User: The target is a nuclease from Hyphomicrobiales, possibly one domain of it: MNWKPISAAFLSVLSAVVYTHDASAGSCTAVARGACVIDGDTITVNRERIRIANVDAPEISRPKCDAERRLGLVAKRRLAELLAAGEPVIKRGDPDSGRIKDRYGRTLATITVNGKDVGEALISEMLARPWGGKRRSWCE

The starting nanobody, numbered sequentially along its chain, is: QVQLVESGGALVQPGGSLRLSCAASGFTSSILIMRWYRQAPGKEREWVAGMFVESGSTSYEDSVKGRFTISRDDARNTVYLQMNSLKPEDTAVYYCNVDTDDQYWGQGTQVTVSS

Predicted structure:
């Protein structure tokens, strides 16, 4: 089977809330109200770096394979769409450990939009995994 | 040009079955993920099922696990959603969604589960 896309311009106009083609990883995708999506599990809000607790998204910056990079870009775009769907409610702290910051100084948080947890949505959509203490490969 | 064309939506009674199809054509980059979403009247669109193309791994939203099955036919460039044991709350427009480096959507097909 040969599934080759052409441009994204057909009927996805309704889905174009945060639709730009970033050429590579490293830039953030701006969403409403000063939020910016760095990757599938990291955003900034008013210069605060927020790591979504208990999920692990594919890496964009240091991927182990091209599939991981591509999945990471999909996850980043999807997180931006989820955040744009309503007013985000950010609950700081890791519900499992009670920690507020990770070892890199990012704020650990859960984020809901319209009552739905964005981390759980990404996991359900196969764009993130539950954080289990070990990183699982995206390159199988 | 990329096309995703859904079909198979219908009116069925509770407990019935339907198979939705999404015929895909015109893609020039490899597909990463194939998904089904649905949108009920007055609700936000929600993810239903997905499949990684390379591994064939699948995942399902909790309310459809055990009732719905995503599959594909590589020879026909078609992805399917087999829906069994349908309930009134499954009433929605169902959308095919495909990700490459870009995202593509089908037009939707209406499923109505009513007595």
């Amino acid at each position: 089977m040969n599934w080759k896309p052409i441009s994204a311009a057909f009927l996805s106009v309704l889905s174009a809330v945060v639709y730009t083609h970033d050429a590579s990883a490293g830039s953030c995708t701006a969403v409403a109200r000063g939020a910016c999506v760095i990757d599938g599990d990291t955003i900034t809000v008013n210069r605060e770096r927020i790591r979504i607790a208990n999920v692990d998204a594919p890496e964009i910056s240091r991927p182990k394979c091209d599939a991981e990079r591509r999945l990471g870009l999909v996850a980043k775009r999807r997180l931006a769409e989820l955040l744009a769907a309503g007013e985000p409610v950010i609950k700081r702290g890791d519900p499992d450990s009670g920690r507020i910051k990770d070892r890199y100084g990012r704020t650990l948080a859960t984020i809901t939009v319209n009552g739905k947890d964005v981390g759980e949505a990404l996991i359900s959509e196969m764009l993130a995994r539950p954080w289990g203490g070990k990183r699982r490969s995206w390159c199988e | 040009q990329v096309q995703l064309v859904e079909s198979g939506g219908a009116l069925v009674q509770p407990g019935g079955s339907l198979r939705l199809s999404c015929a895909a054509s015109g893609f020039t980059s490899s597909i990463l993920i194939m998904r089904w979403y649905r949108q009920a009247p007055g609700k936000e669109r929600e993810w239903v099922a997905g499949m990684f193309v390379e591994s064939g791994s699948t995942s399902y939203e909790d309310s459809v696990k055990g009732r719905f099955t995503i599959s594909r036919d590589d020879a026909r460039n078609t992805v399917y959603l087999q829906m069994n044991s349908l309930k009134p709350e499954d009433t929605a427009v169902y959308y095919c969604n495909v990700d490459t480096d870009d995202q593509y959507w089908g037009q939707g097909t209406q499923v109505t589960v009513s007595s």

Reply: All structures and binding effects discussed here are computed, not measured.

User: What does F27L do in the nanobody's CDR1?

Reply: Predicted binding is essentially unchanged, so the start remains the working design. F27 only grazes target I6, and leucine makes no lasting contact as the pose shifts. The ring seems to contribute little.

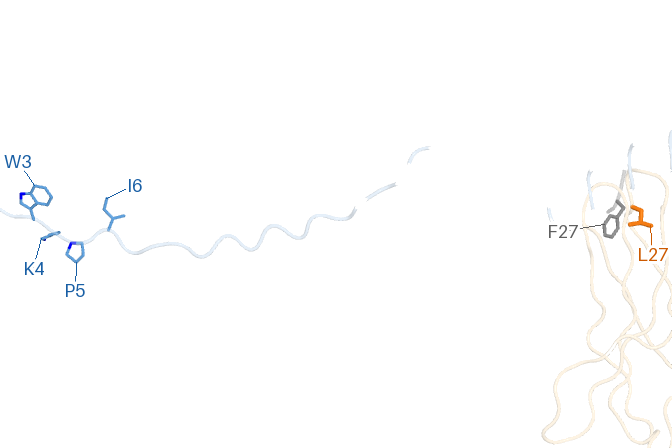
F27L near target W3, K4, P5 and I6, with the old side chain gray, the new one orange and the target blue. Throughout, dashed lines are the polar contacts of just the one model drawn; the description keeps to bonds found in a majority of the models.

User: What about F27Y, I31R, G50I and D102N together?

Reply: This variant is less likely to bind, by the model, and is dropped. Binder I31 originally lies against target W3, while the other three positions make glancing contacts. The variant has no reliable docking position, so the cause is unclear.

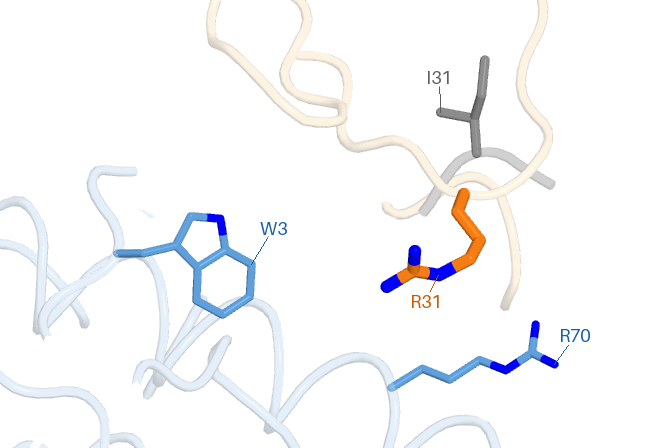
I31R with target W3 and R70.

User: And S29D, F52L, S57R and D99E?

Reply: They are predicted to strengthen binding greatly, and all four enter the working design. The pose shifts. In CDR2, L52 keeps phenylalanine's hydrophobic contacts with target L71 and M126 and adds W138. R57 rests against target R136 despite their like charges. In CDR3, E99 still meets target V74 but lacks aspartate's salt bridge to R77. Binder D29 makes no steady contact. Framework W47 gains a hydrogen bond to the target's S124 backbone, and binder E54 reaches A67 and C139. No single swap can be credited.

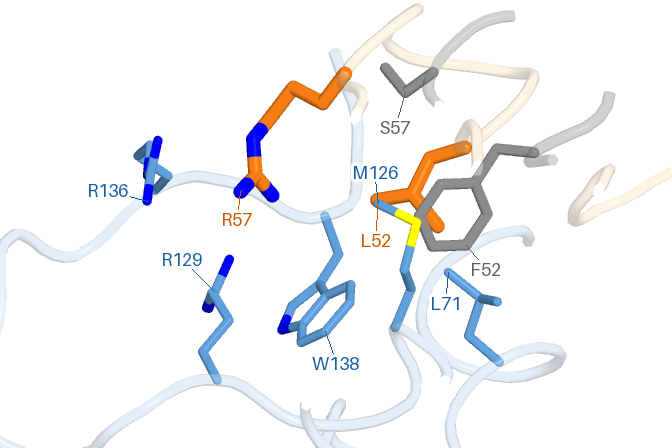
F52L and S57R with target L71, M126, R129, R136 and W138.

User: How does E99I compare?

Reply: It leaves predicted binding about level and is not kept. Isoleucine touches target V74 as glutamate does, suggesting that a charge is optional in this pose. Binder R35 gains a salt bridge to target E125, while CDR2 loses contacts with A67 and E140.

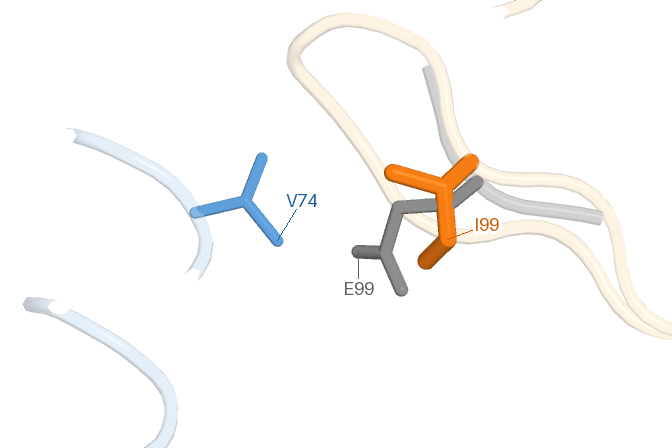
E99I beside target V74.

User: What happens with L32I, G50A, M51W and E99V?

Reply: The variant is far less likely to bind, by the model, and is set aside. Binder I32 retains target R70 and L71, V99 retains V74, and A50 moves closer to M126, but W51 finds no stable partner. The pose shifts, costing the hydrogen bond to target S124 and contacts with W138 and A67. These losses may outweigh a new salt bridge from binder D102 to target R77.

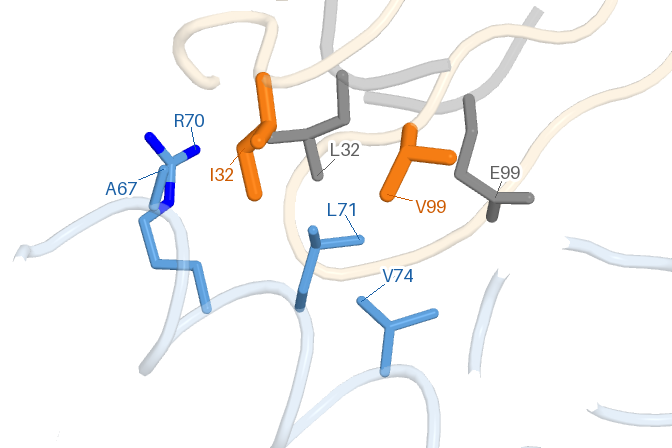
L32I and E99V with target A67, R70, L71 and V74.

User: What about S59F with E99D?

Reply: The pair is predicted to weaken binding sharply, so the working design stands. Binder S59 and E99 sit against target M126 and V74, respectively, but the variant cannot be placed with confidence. Since the start tolerates D99, crowding by phenylalanine is plausible, though unproven.

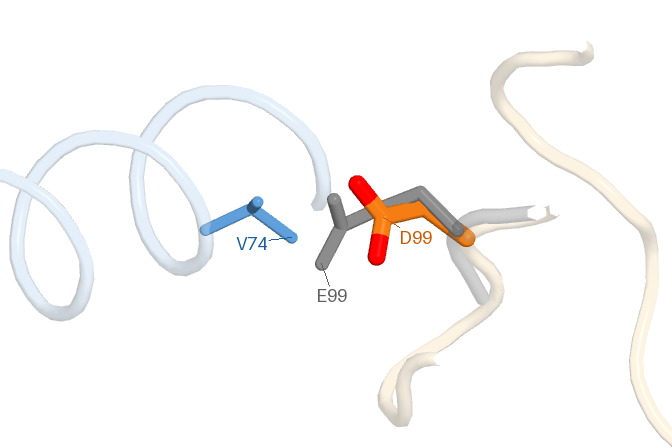
E99D near target V74.

User: And S55D in CDR2?

Reply: Binding is predicted to weaken, and serine stays. Serine lies against target E140, whereas aspartate forms a salt bridge with R136. Placing an acid near E140 may cost more than that bridge returns.

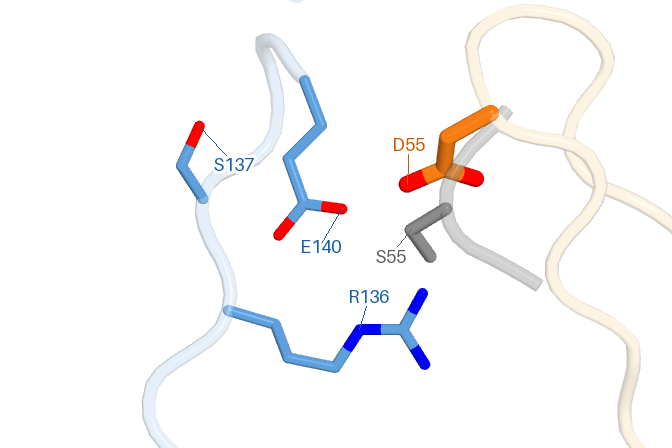
S55D with target R136, S137 and E140.

User: What does E99Y do?

Reply: It makes the nanobody less likely to bind, by the model, and is not adopted. Tyrosine keeps target V74 and adds L127, and binder R35 pairs with target E125. These gains don't explain the decline, though the ring may be too bulky where glutamate and isoleucine fit.

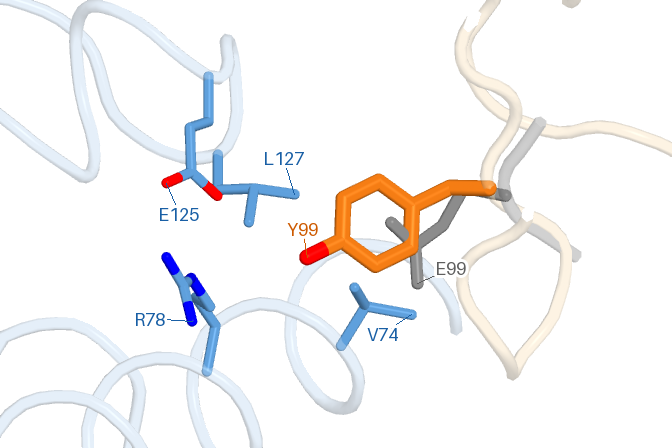
E99Y with target V74, R78, E125 and L127.

User: What if R57S restores the original serine?

Reply: That is predicted to strengthen binding and joins the working design. Arginine presses against the positively charged target R136, while serine only brushes M126, R129 and R136. Relief of repulsion in this pose is a likely reason. Binder I33 also gains contact with target L127.

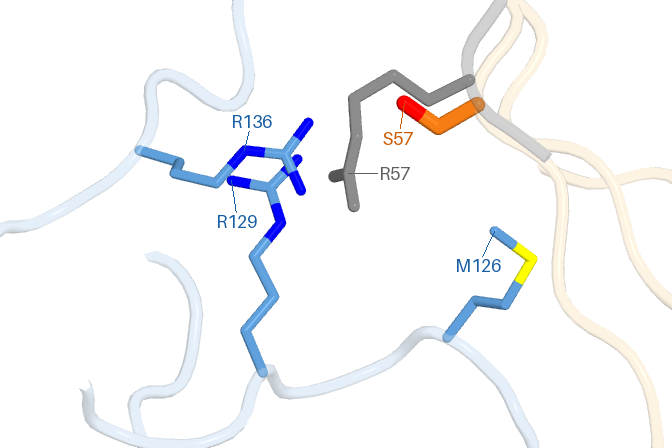
R57S with target M126, R129 and R136.

User: How do S30P, L32I, S59A and D101Y fare?

Reply: Together they are predicted to weaken binding greatly, and none is kept. Proline, lacking both a hydroxyl and a backbone NH, loses binder S30's hydrogen bonds to target R70. Y101 still touches R70 and bonds to R77 through the backbone, but cannot form aspartate's salt bridge. Binder I32 loses target A67 and L71, while A59 keeps M126. The disrupted grip on R70 may matter, even though binder E54 now pairs with it.

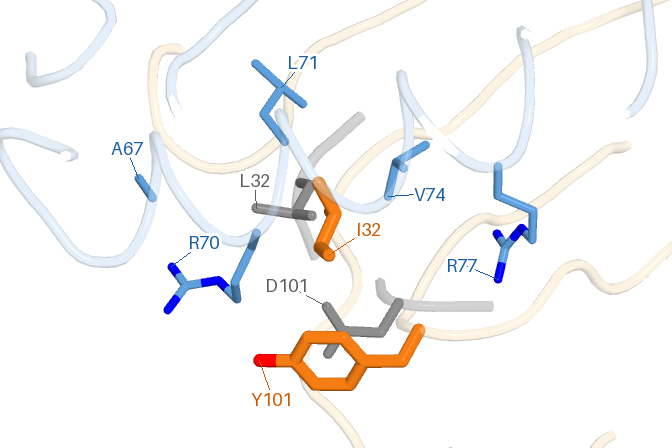
L32I and D101Y with target A67, R70, L71, V74 and R77.

User: And L52I, S57I, S59Y and D101T?

Reply: By the model, this variant is much less likely to bind, so it is discarded. Binder I52 retains target M126 and W138, I57 meets R136, and Y59 adds a hydrogen bond to R129. However, T101 gives up the salt bridge to target R70 and the backbone bond to R77, and binder S30 loses its backbone bond to R70. The CDR2 gains apparently cannot compensate.

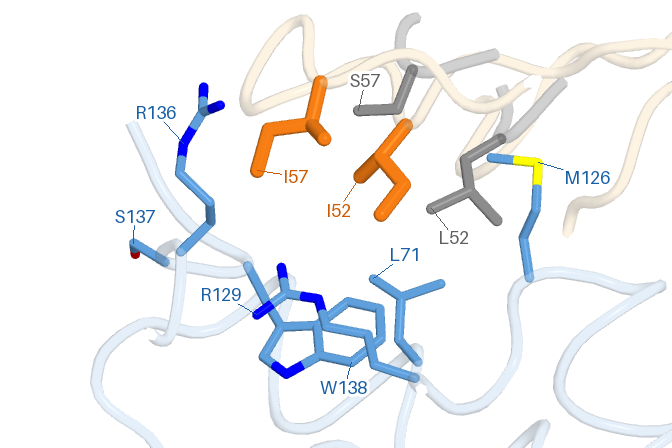
L52I and S57I with target L71, M126, R129, R136, S137 and W138.

User: What about S30G with E54D?

Reply: Predicted binding weakens, leaving the working design as it is. Glycine keeps the backbone hydrogen bond to target R70 but loses serine's other one. The shorter D54 only skims target A67 and no longer reaches C139. Either loss could be responsible.

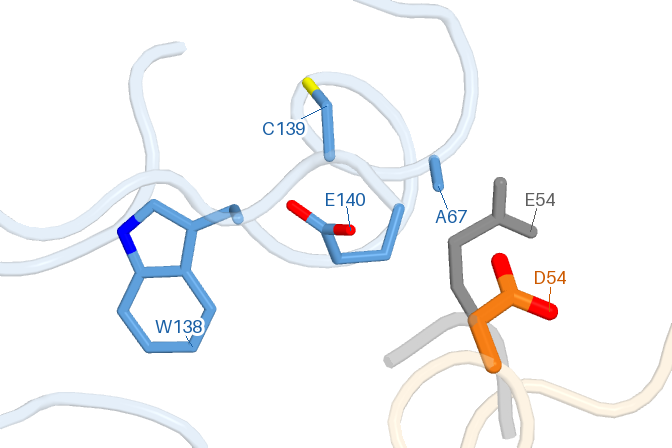
E54D with target A67, W138, C139 and E140.

User: What does I33L do in CDR1?

Reply: It makes no appreciable difference to predicted binding and is not carried forward. Isoleucine contacts target L71 and L127, whereas leucine contacts M126, which looks like an even exchange of hydrophobic partners.

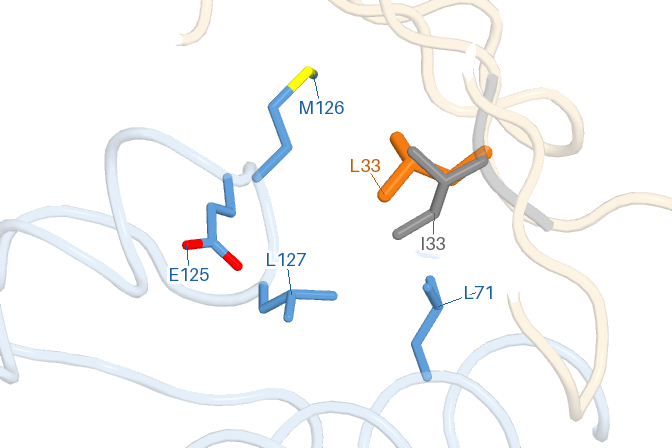
I33L with target L71, E125, M126 and L127.

User: And R35Q with S55G?

Reply: These swaps are predicted to weaken binding and are left out. Glutamine loses binder R35's hydrogen bond to the target's E125 backbone, while glycine, like serine, scarcely reaches E140. Contacts with target A67, L127 and W138 also disappear, though binder S59 gains a bond to S124. The two effects cannot be separated.

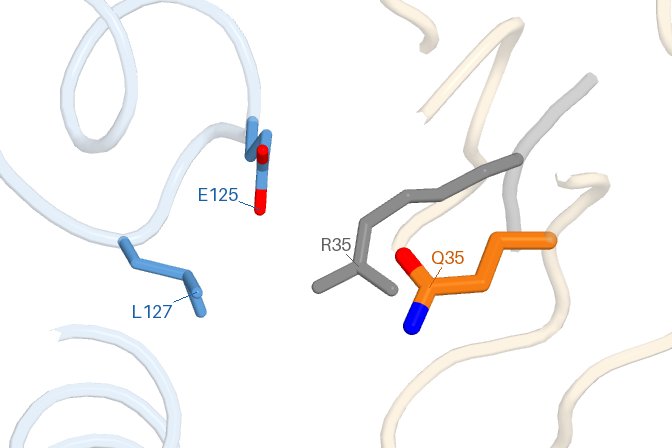
R35Q with target E125 and L127.

User: What about S30D, L32F, S59T and D101P?

Reply: The variant is far less likely to bind, by the model, and is rejected. Binder S30, L32 and D101 all engage target R70, and S59 touches M126. No dependable pose emerges afterward, so disruption around R70 is only a possible explanation.

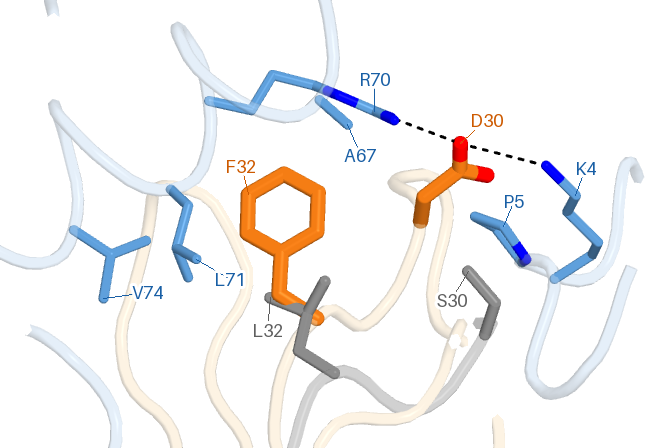
L32F and S30D with target K4, P5, A67, R70, L71 and V74.

User: What happens when I33L is combined with S57R?

Reply: The combination is predicted to strengthen binding and becomes the working design. The pose shifts, and R57 now lies against target M126 without its earlier charge conflict with R136. Binder L33 trades isoleucine's closer contacts for light ones with target V74 and L127. Binder S59 bonds to the target's S124 backbone and Q103 meets R77, while contacts with A67 and W138 and binder R35's bond to E125 go. I33L alone is neutral and serine beats arginine at 57 alongside I33, so the benefit appears to depend on the pairing.

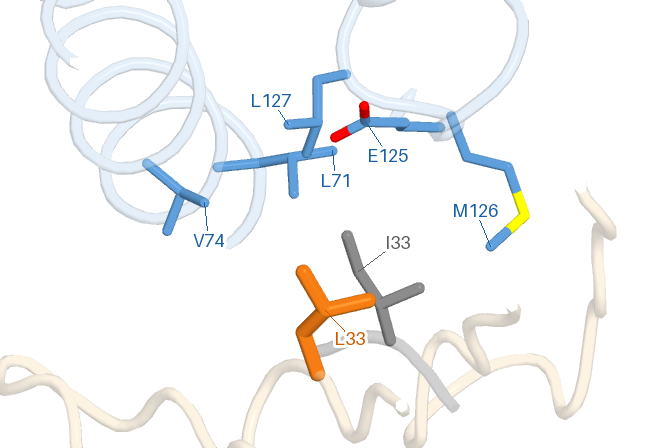
I33L with target L71, V74, E125, M126 and L127.

User: Which design is best overall, and what does this target want?

Reply: The best carries S29D, I33L, F52L, S57R and D99E. It has a confidently modelled interface and is predicted to bind far more strongly than the start: QVQLVESGGALVQPGGSLRLSCAASGFTDSILLMRWYRQAPGKEREWVAGMLVESGRTSYEDSVKGRFTISRDDARNTVYLQMNSLKPEDTAVYYCNVETDDQYWGQGTQVTVSS

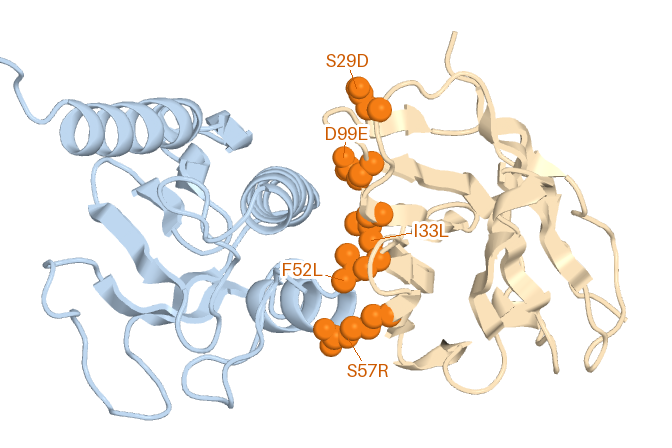
The final complex, with the target pale blue, the binder pale orange and side chains that differ from the start as orange spheres.

The predictions favor a polar grip on the target's helical arginines, with a hydrogen-bonding serine at binder 30 and an acidic D101 both holding R70. Binder E99 covers V74 and, in the final pose, forms a salt bridge with R77, while Q103 touches R77 and hydrogen-bonds to E81.

They also favor hydrophobic contact, with binder L32 against target R70 and L71, L52 against the loop residue M126, and W47 against S124 and E125. A small, polar S59 touches M126 and bonds to the S124 backbone. Arginine at binder 57 is favored alongside L33, where it rests on M126.

The predictions disfavor tyrosine at binder 99, aspartate at 55 and a positive charge pressed against target R136. Every variant replacing binder S30, L32, S59 or D101 also fares worse, though always with other swaps present, so the case for preserving each is suggestive rather than settled.